The target was bacterial thymidylate kinase.

Target sequence: MSALFITFEGIEGAGKTTLARWLSERLRQEGIPSWLTYEPWEPRLREVLLEQGDLQREEELLLFLADRAIHTRHIRHALAEGKTVVCDRYADSTLVYQGYARGLDIEWVRQLNHFATGGLQPIRTYLLDLPVEIGLQRQRERNRIGAEVIAFHERVREGFLTEAGREPQRYLVLDATQPLEELQRALWEDVRWLLGHSHPPQAAI

Starting binder sequence: MSEEELEELLNQPRYKLWKQIKEVRRKYEERRRKEGGERPLKLVKLMDDLLEEMKEIIKETAGPGLAKLIEEDDEEDRRRE

Predicted structure:
């Protein structure tokens, strides 16, 4: 049974962290070695990127890419040790947020992602799709969010759906408006299938 | 290194991407100098640390010629300081 590289993507409030943690615990219960991780990986970077609003778009992109390159070394090491990796946000987040939503050139960001990851791709990306307004309400910030912020998150959602359409074998789109138990069941059924039918993770060198 | 070998390295997409990254870094340094040296110091140090790690990853994944060229480019950039 080969180690899996699995990512979770989606807008804020979609439930990525909850499902990723649940999957990691379920894998542990099944005796499957795993590592639950997330991006931004570097602790200082998470603080700067999420809390300080003084970055130009290209500087923001550069920092995400550098963080990902470092994190990908650790991911490759875990996979080589036979650990399934469950990652909350990865390369698709940068393409969507910095490319589709902030307007950087998509093919440029795609090339830089490929460079940063060395071509490593997850065998499956679970996209938790959710209307933006529902996601913002789950984070209890709807009353603080203006129309421009909503429009930004709409571009993010559409960006993820566009990327899912480009790689329908790699993505599984989950309707995040469904009850949590239904999402967990659908998630586990697909992960169990992957565990029984998977090929070794594809690692581009 | 022959001129033909050098030309091939200079035209590699990986080398061109490296040059793009360095140009973003250079423009960032110009902006930092205009804003005054200490602000924002935490961000500047983090960016420098991450850029250095990214350079090492490029060198690890590149062939020996490109790794050497990247180091030579860095030495030349320091001299222009």
């Amino acid at each position: 049974m080969s180690a899996l590289f699995i990512t979770f993507e989606g807008i804020e409030g979609a439930g990525k962290t909850t499902l990723a943690r649940w999957l990691s615990e379920r894998l542990r219960q099944e005796g499957i070695p795993s590592w639950l991780t997330y991006e931004p990986w570097e602790p200082r970077l998470r603080e700067v990127l999420l809390e300080q609003g003084d970055l130009q778009r290209e500087e923001e992109l550069l920092l995400f890419l550098a963080d990902r390159a470092i994190h990908t070394r650790h991911i490759r090491h875990a996979l080589a040790e036979g650990k399934t990796v469950v990652c909350d946000r990865y390369a698709d987040s940068t393409l969507v947020y910095q490319g589709y939503a902030r307007g950087l050139d998509i093919e440029w960001v795609r090339q830089l992602n490929h460079f940063a990851t060395g071509g490593l791709q997850p065998i499956r990306t679970y996209l938790l799709d959710l209307p933006v307004e529902i996601g913002l309400q789950r984070q209890r910030e709807r009353n603080r969010i203006g129309a421009e912020v909503i429009a930004f998150h709409e571009r993010v959602r559409e960006g993820f759906l566009t990327e899912a359409g480009r790689e329908p074998q790699r993505y599984l789109v989950l309707d995040a408006t469904q009850p949590l138990e239904e999402l967990q069941r659908a998630l586990w059924e697909d992960v169990r299938w992957l565990l029984g039918h998977s090929h070794p993770p594809q690692a581009a060198i | 290194m022959s001129e033909e070998e050098l030309e091939e390295l200079l035209n590699q997409p990986r080398y061109k991407l490296w040059k793009q990254i360095k140009e973003v870094r250079r423009k960032y340094e110009e902006r930092r100098r205009k804003e005054g040296g200490e602000r924002p110091l935490k961000l500047v140090k983090l960016m420098d640390d991450l850029l250095e790690e990214m350079k090492e990853i490029i060198k690890e994944t590149a062939g020996p010629g490109l790794a050497k060229l990247i180091e030579e480019d860095d030495e030349e950039d320091r001299r222009r300081e």

All structures and effects on binding described here were computed predictions, and none was measured in a laboratory.

In the presence of the binder replacement L46W, predicted binding appeared greatly diminished relative to the starting design, which remained the current lead. L46, on the binder's second helix, had rested against target E42, R44, L45 and V48. With tryptophan there, the binder could no longer be placed reliably, suggesting that this patch accommodated a leucine but not a broad, rigid ring.

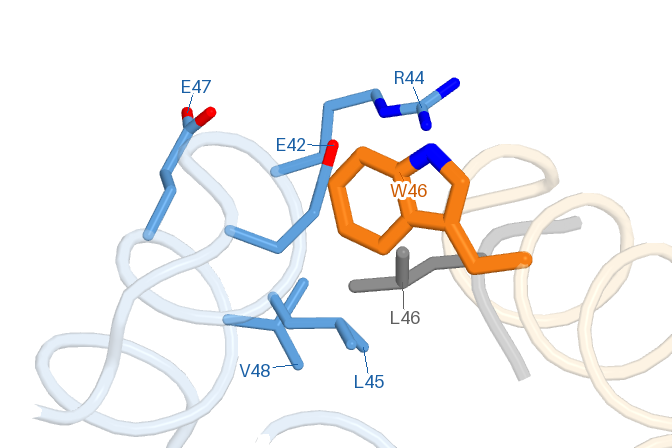
The L46W replacement, with the old side chain in gray, the new one in orange and target E42, R44, L45, E47 and V48 in blue. In every panel, a dashed line is a polar contact in that particular model; a bond that most other predictions lack is treated as absent in the text.

Judged against the current lead, the R31L/K42R/L50A variant had a far looser predicted hold on the target. R31, on the binder's first helix, had lain against target Q56 and formed a salt bridge with target E59. On the second helix, K42 had paired with target E47, and L50 had grazed target L45, L63, A66 and I70. The variant had no well-defined binding mode. Loss of the charge at position 31 or of nonpolar bulk at position 50 may have contributed, but the replacements were not tested separately.

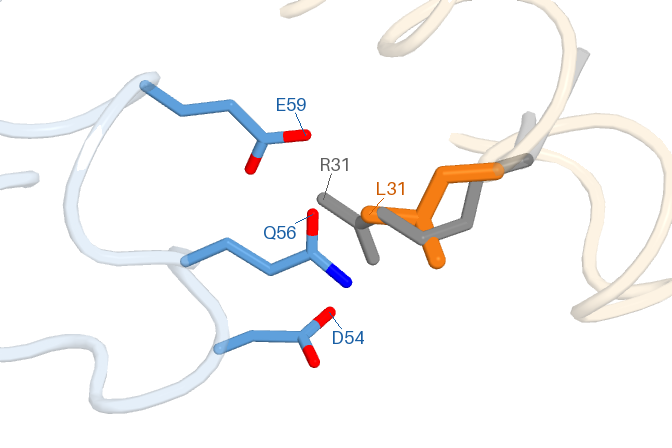
R31L near target D54, Q56 and E59, with the variant superimposed on the earlier design's pose.

With R14K, M54F and I58T in place, the target was predicted to be engaged far worse than by the current lead. R14 in the binder's first helix had only brushed target F115. In the second helix, M54 had sat against target A66, while I58 had lacked a steady partner. No dependable complex emerged. A phenyl ring might have crowded the surface around target A66, although the other replacements could also have been responsible.

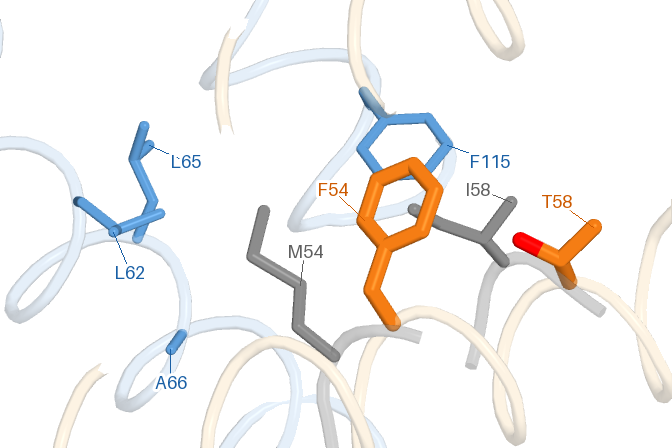
M54F and I58T near target L62, L65, A66 and F115, with the variant superimposed on the earlier design's pose.

The Y28R variant was set against the current lead, and its computed binding was found to be markedly inferior. Y28, on the binder's first helix, had leaned on target E59. Arginine could in principle have paired with that glutamate, yet the binder's placement became uncertain. The position therefore seemed to depend more on aromatic packing than on a complementary charge.

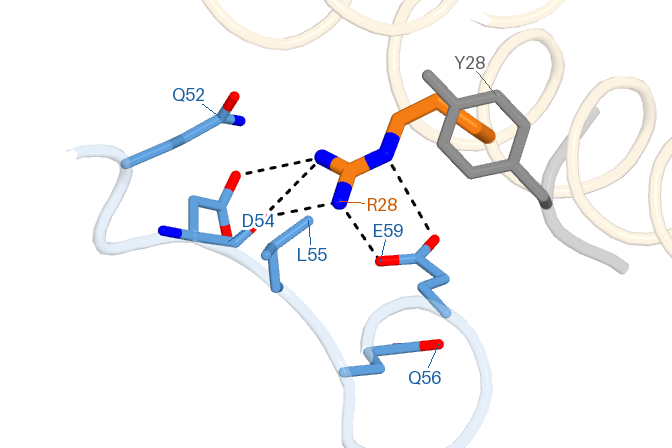
Y28R with target Q52, D54, L55, Q56 and E59.

In the presence of E53M, modelled binding appeared sharply diminished. E53, on the binder's second helix, had lain against target I70, and the variant could not be positioned with confidence. That contact alone did not explain the result, since methionine ordinarily suits an isoleucine neighbour. The glutamate's charge may have been useful near target R73.

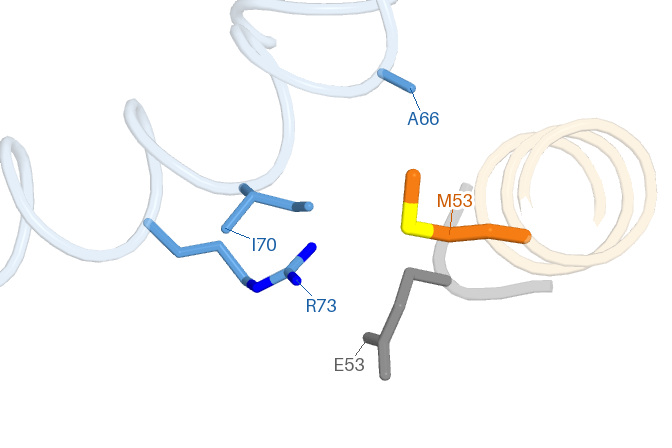
E53M with target A66, I70 and R73.

Judged against the current lead, the V24M variant had a much firmer predicted hold. Valine at this first-helix position had touched only target L62. Methionine kept that contact and also reached target E59, while a salt bridge appeared between binder R32 and target D54. The longer, flexible side chain probably filled space that valine had left open. This variant became the current lead.

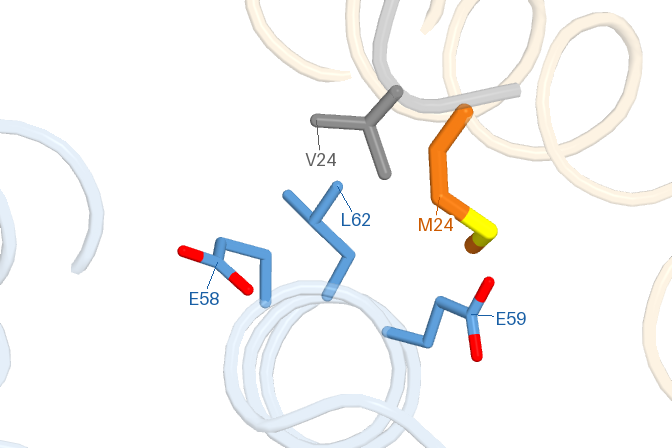
V24M with target E58, E59 and L62.

With I21F, L46Q and L50M in place, predicted engagement of the target was far worse than for the current lead. I21 on the binder's first helix had contacted target L62 and A66. On the second helix, L46 had covered target E42, R44, L45 and V48, and L50 had met target A66 and I70. The variant adopted no reliable arrangement. Crowding at position 21 or a polar amide on the partly nonpolar patch opposite position 46 were plausible causes, though neither was isolated.

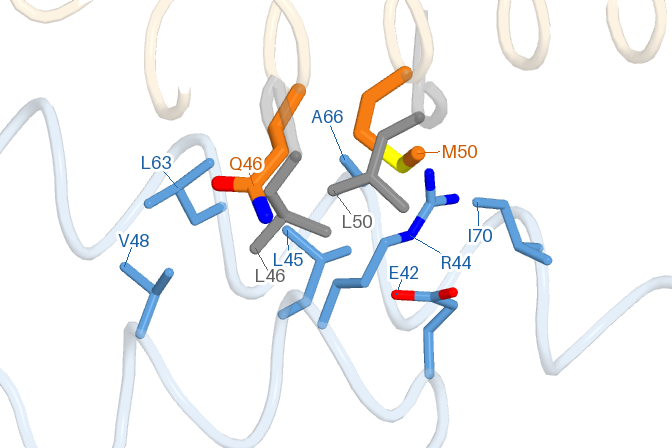
L50M and L46Q with target E42, R44, L45, V48, L63, A66 and I70.

When the Y28Q variant was set against the current lead, its predicted binding was greatly inferior. Whereas tyrosine had pressed against target E59, glutamine only skimmed target L55 and E59. Binder R31 lost its contact with target Q56 and its salt bridge to target E59, and binder I21 left target L62. New contacts from binder Q20 to target L62 and from binder L50 to target L45 evidently did not compensate. Together with Y28R, this suggested that a flexible polar chain could not supply the ring's packing surface.

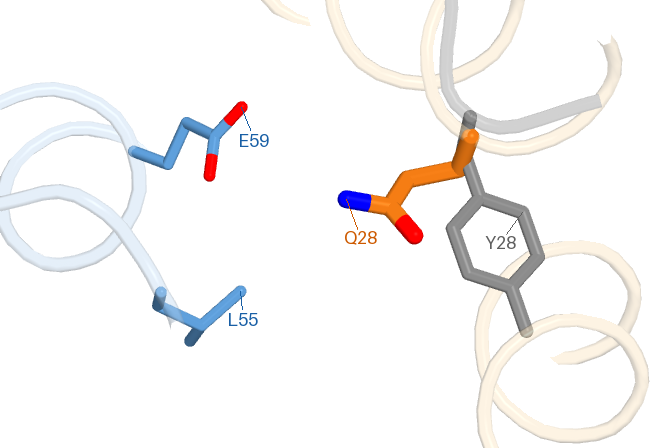
Y28Q with target L55 and E59, with the earlier binder superimposed on the new pose.

In the presence of R25F, D48E and L50V, computed binding appeared enhanced. On the binder's first helix, R25 had made no lasting contact, whereas F25 settled against target L62. On the second, V50 met target L45 in place of the leucine's partners, target A66 and I70, and position 48 had no steady partner before or after. The binder also shifted: its R14 gained target F115 and its L17 exchanged target L65 for target Q111 and L112, while its P13 and K16 left target F115. Added nonpolar contact and this reseating may both have helped, but no single replacement could be credited. All three were carried forward.

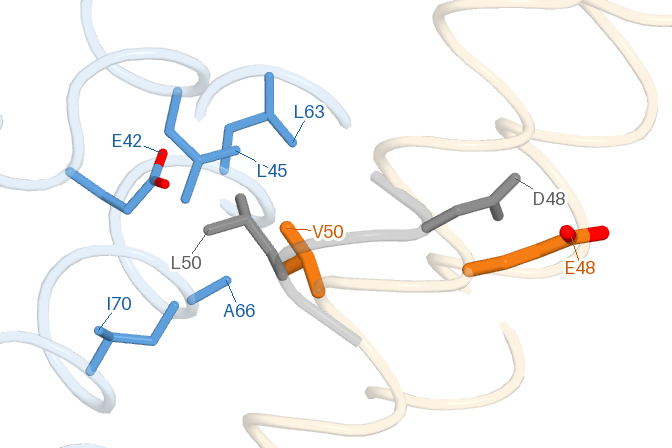
L50V and D48E with target E42, L45, L63, A66 and I70.

Judged against the current lead, the P13K variant had a firmer hold in the prediction. Neither proline nor lysine at this position, early in the binder's first helix, touched the target consistently, so the contacts did not explain the gain. Replacing proline restores a backbone amide hydrogen and may have influenced the helix itself. P13K was retained in the current lead.

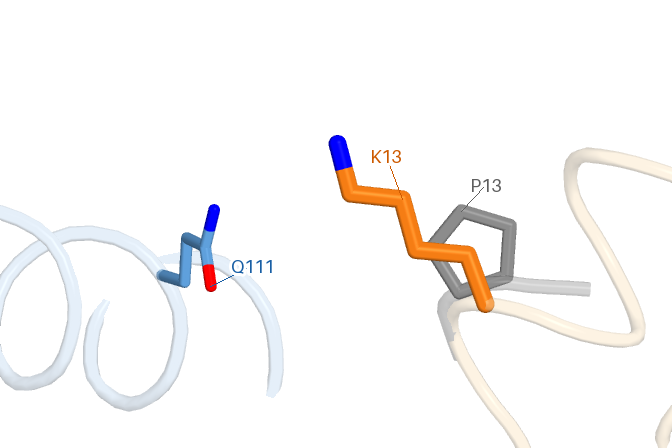
P13K with target Q111.

With E56L in place, the target was predicted to be engaged about as well as by the current lead. E56, on the binder's second helix, had made only glancing contact with target R73, and leucine found no steady partner. The position seemed peripheral to the interface, and the replacement was not kept.

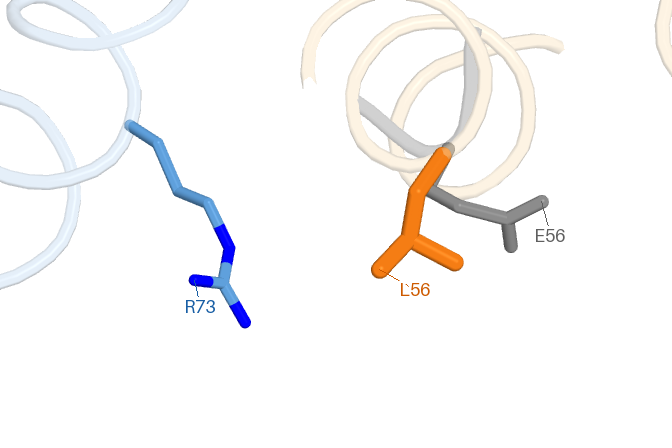
E56L with target R73.

The E60T variant was compared with the current lead, and its modelled binding was essentially indistinguishable. Threonine removed the salt bridge between second-helix E60 and target R73 and made no stable contact of its own. That bridge appeared dispensable, perhaps because exposed ion pairs compete with water and often yield little net benefit. The current lead kept E60.

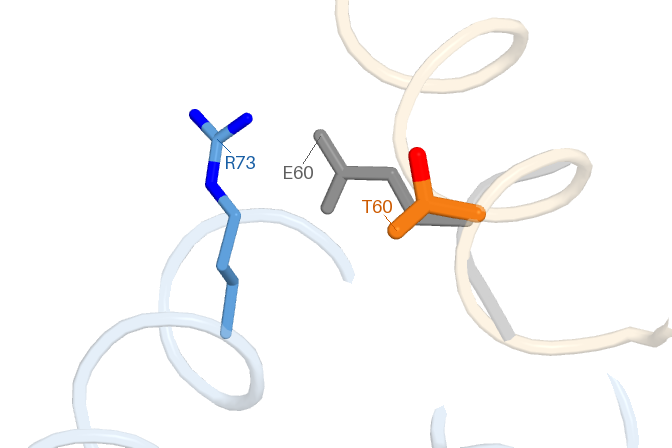
E60T with target R73.

In the presence of F25K, predicted binding appeared strongly diminished. Binder F25 had covered target L62, whereas lysine made no persistent contact. The binder moved, separating its R14 from target F115 and its L17 from target Q111 and L112. Instead, binder L10 met target R76 and G118, and binder K13 hydrogen-bonded to target H114. This single replacement supported a substantial role for F25 in the current lead, probably because a nonpolar ring suited target L62 better than a charged chain did.

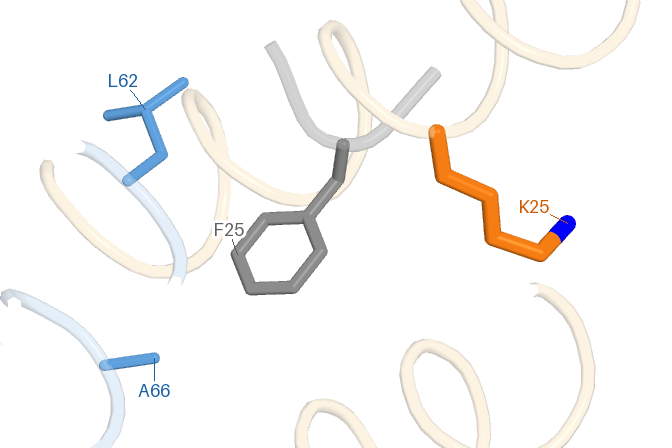
F25K with target L62 and A66.

Judged against the current lead, the R32K variant's predicted hold was neither appreciably firmer nor looser. Both arginine and lysine at this first-helix position formed a salt bridge with target D54, suggesting that either positive group would serve. R32 was retained.

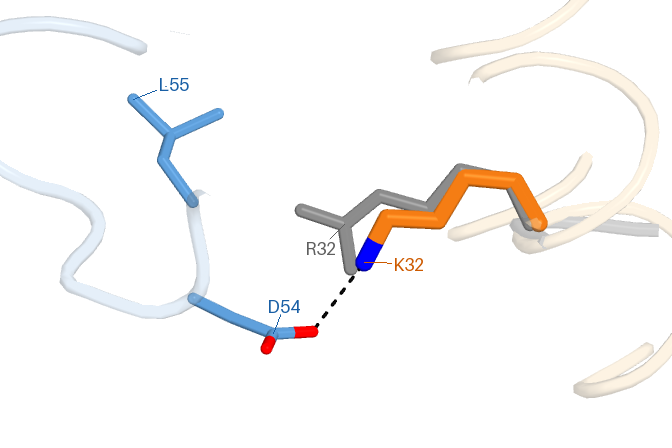
R32K with target D54 and L55.

With W18Y, R32A and D49Q in place, the target was engaged worse in the model than by the current lead. Tyrosine preserved the contact of first-helix W18 with target F115. Alanine abolished the salt bridge to target D54, and Q49 on the second helix made a hydrogen bond to target R44 where aspartate had made a salt bridge. Elsewhere, binder L43, L46 and V50 gained contacts with target V48, L45 and A66, respectively, while binder M24, F25 and Y28 lost those with target L61, L62 and L55. The missing charge pairs and reduced first-helix packing could have accounted for the decline, but individual contributions were unresolved.

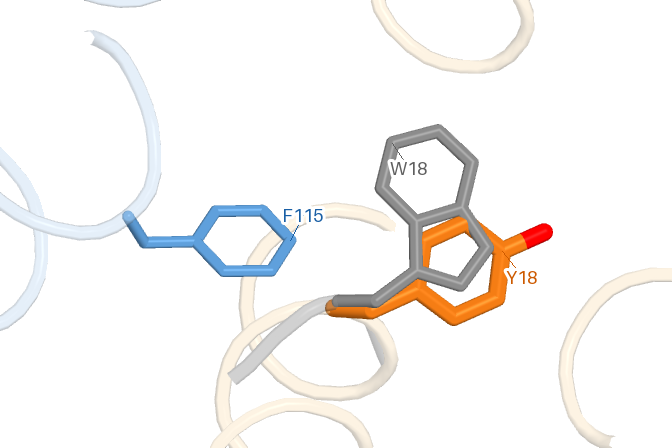
W18Y with target F115.

The Y28F/R32M/M54N variant was set against the current lead, and its predicted binding was found to be inferior. Binder F28 kept the tyrosine's contacts with target L55 and E59 and added target L63, but M32 could not maintain the salt bridge to target D54. Binder N54 stayed against target A66 and hydrogen-bonded to its backbone, yet lost the methionine's contact with target A69. Binder L43 and L46 gained target V48 and L45, whereas binder L17, M47 and I57 lost target L112, L63 and A69, respectively. Because the ring's contacts survived, the lost charge or the shorter, polar residue at position 54 seemed the likelier causes, although this remained an inference.

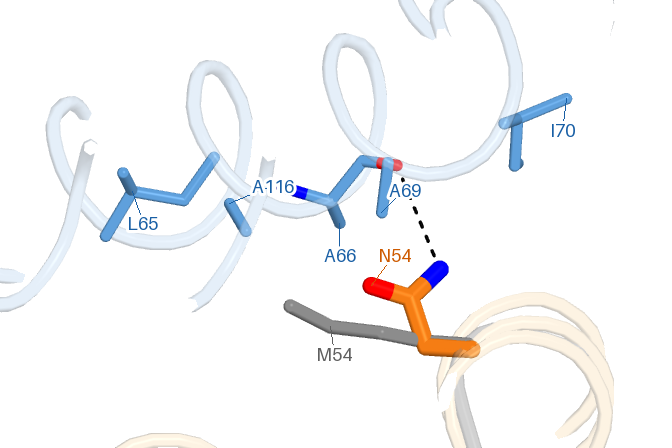
M54N with target L65, A66, A69, I70 and A116.

The best design overall carried P13K, V24M, R25F, D48E and L50V. It was predicted to bind far better than the starting design, and its interface was modelled with confidence.

Final binder sequence: MSEEELEELLNQKRYKLWKQIKEMFRKYEERRRKEGGERPLKLVKLMEDVLEEMKEIIKETAGPGLAKLIEEDDEEDRRRE

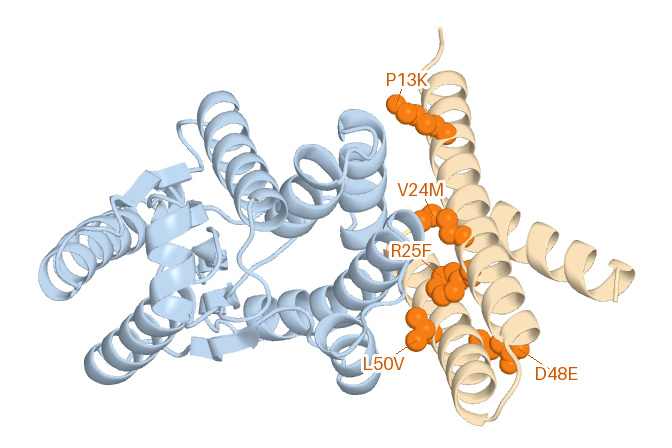
The whole final complex, with the target in pale blue, the binder in pale orange and the side chains that differ from the start as orange spheres.

Taken together, the predictions favored a binder with two helices laid across a largely nonpolar target surface and charge pairs at the margins. The clearest preferences lay on the first helix: methionine at position 24, reaching target E58, L61, L62 and W108; phenylalanine at 25, against target L62; and an aromatic ring at 28, against target L55 and E59. Binder R14, L17, W18, I21 and I58 gathered around target F115, although their individual importance was not established. Lysine was preferred to proline at position 13 despite making no steady contact.

On the second helix, the predictions favored leucine over tryptophan at 46, beside target R44, and glutamate over methionine at 53, beside target I70 and R73. Binder V50, M54 and I57 supplied nonpolar contact along target L45, A66, A69 and I70. At the margins, the best design paired binder R31 with target E59, binder R32 with target D54 and binder D49 with target R44. Lysine served about equally well at 32, and evidence for keeping these charges came only from combined replacements. Binder positions 56 and 60 each tolerated loss of their charge. The changes to avoid, according to the predictions, were lysine at 25, a flexible polar or charged chain at 28, a bulky ring at 46 and a nonpolar substitute for the acid at 53.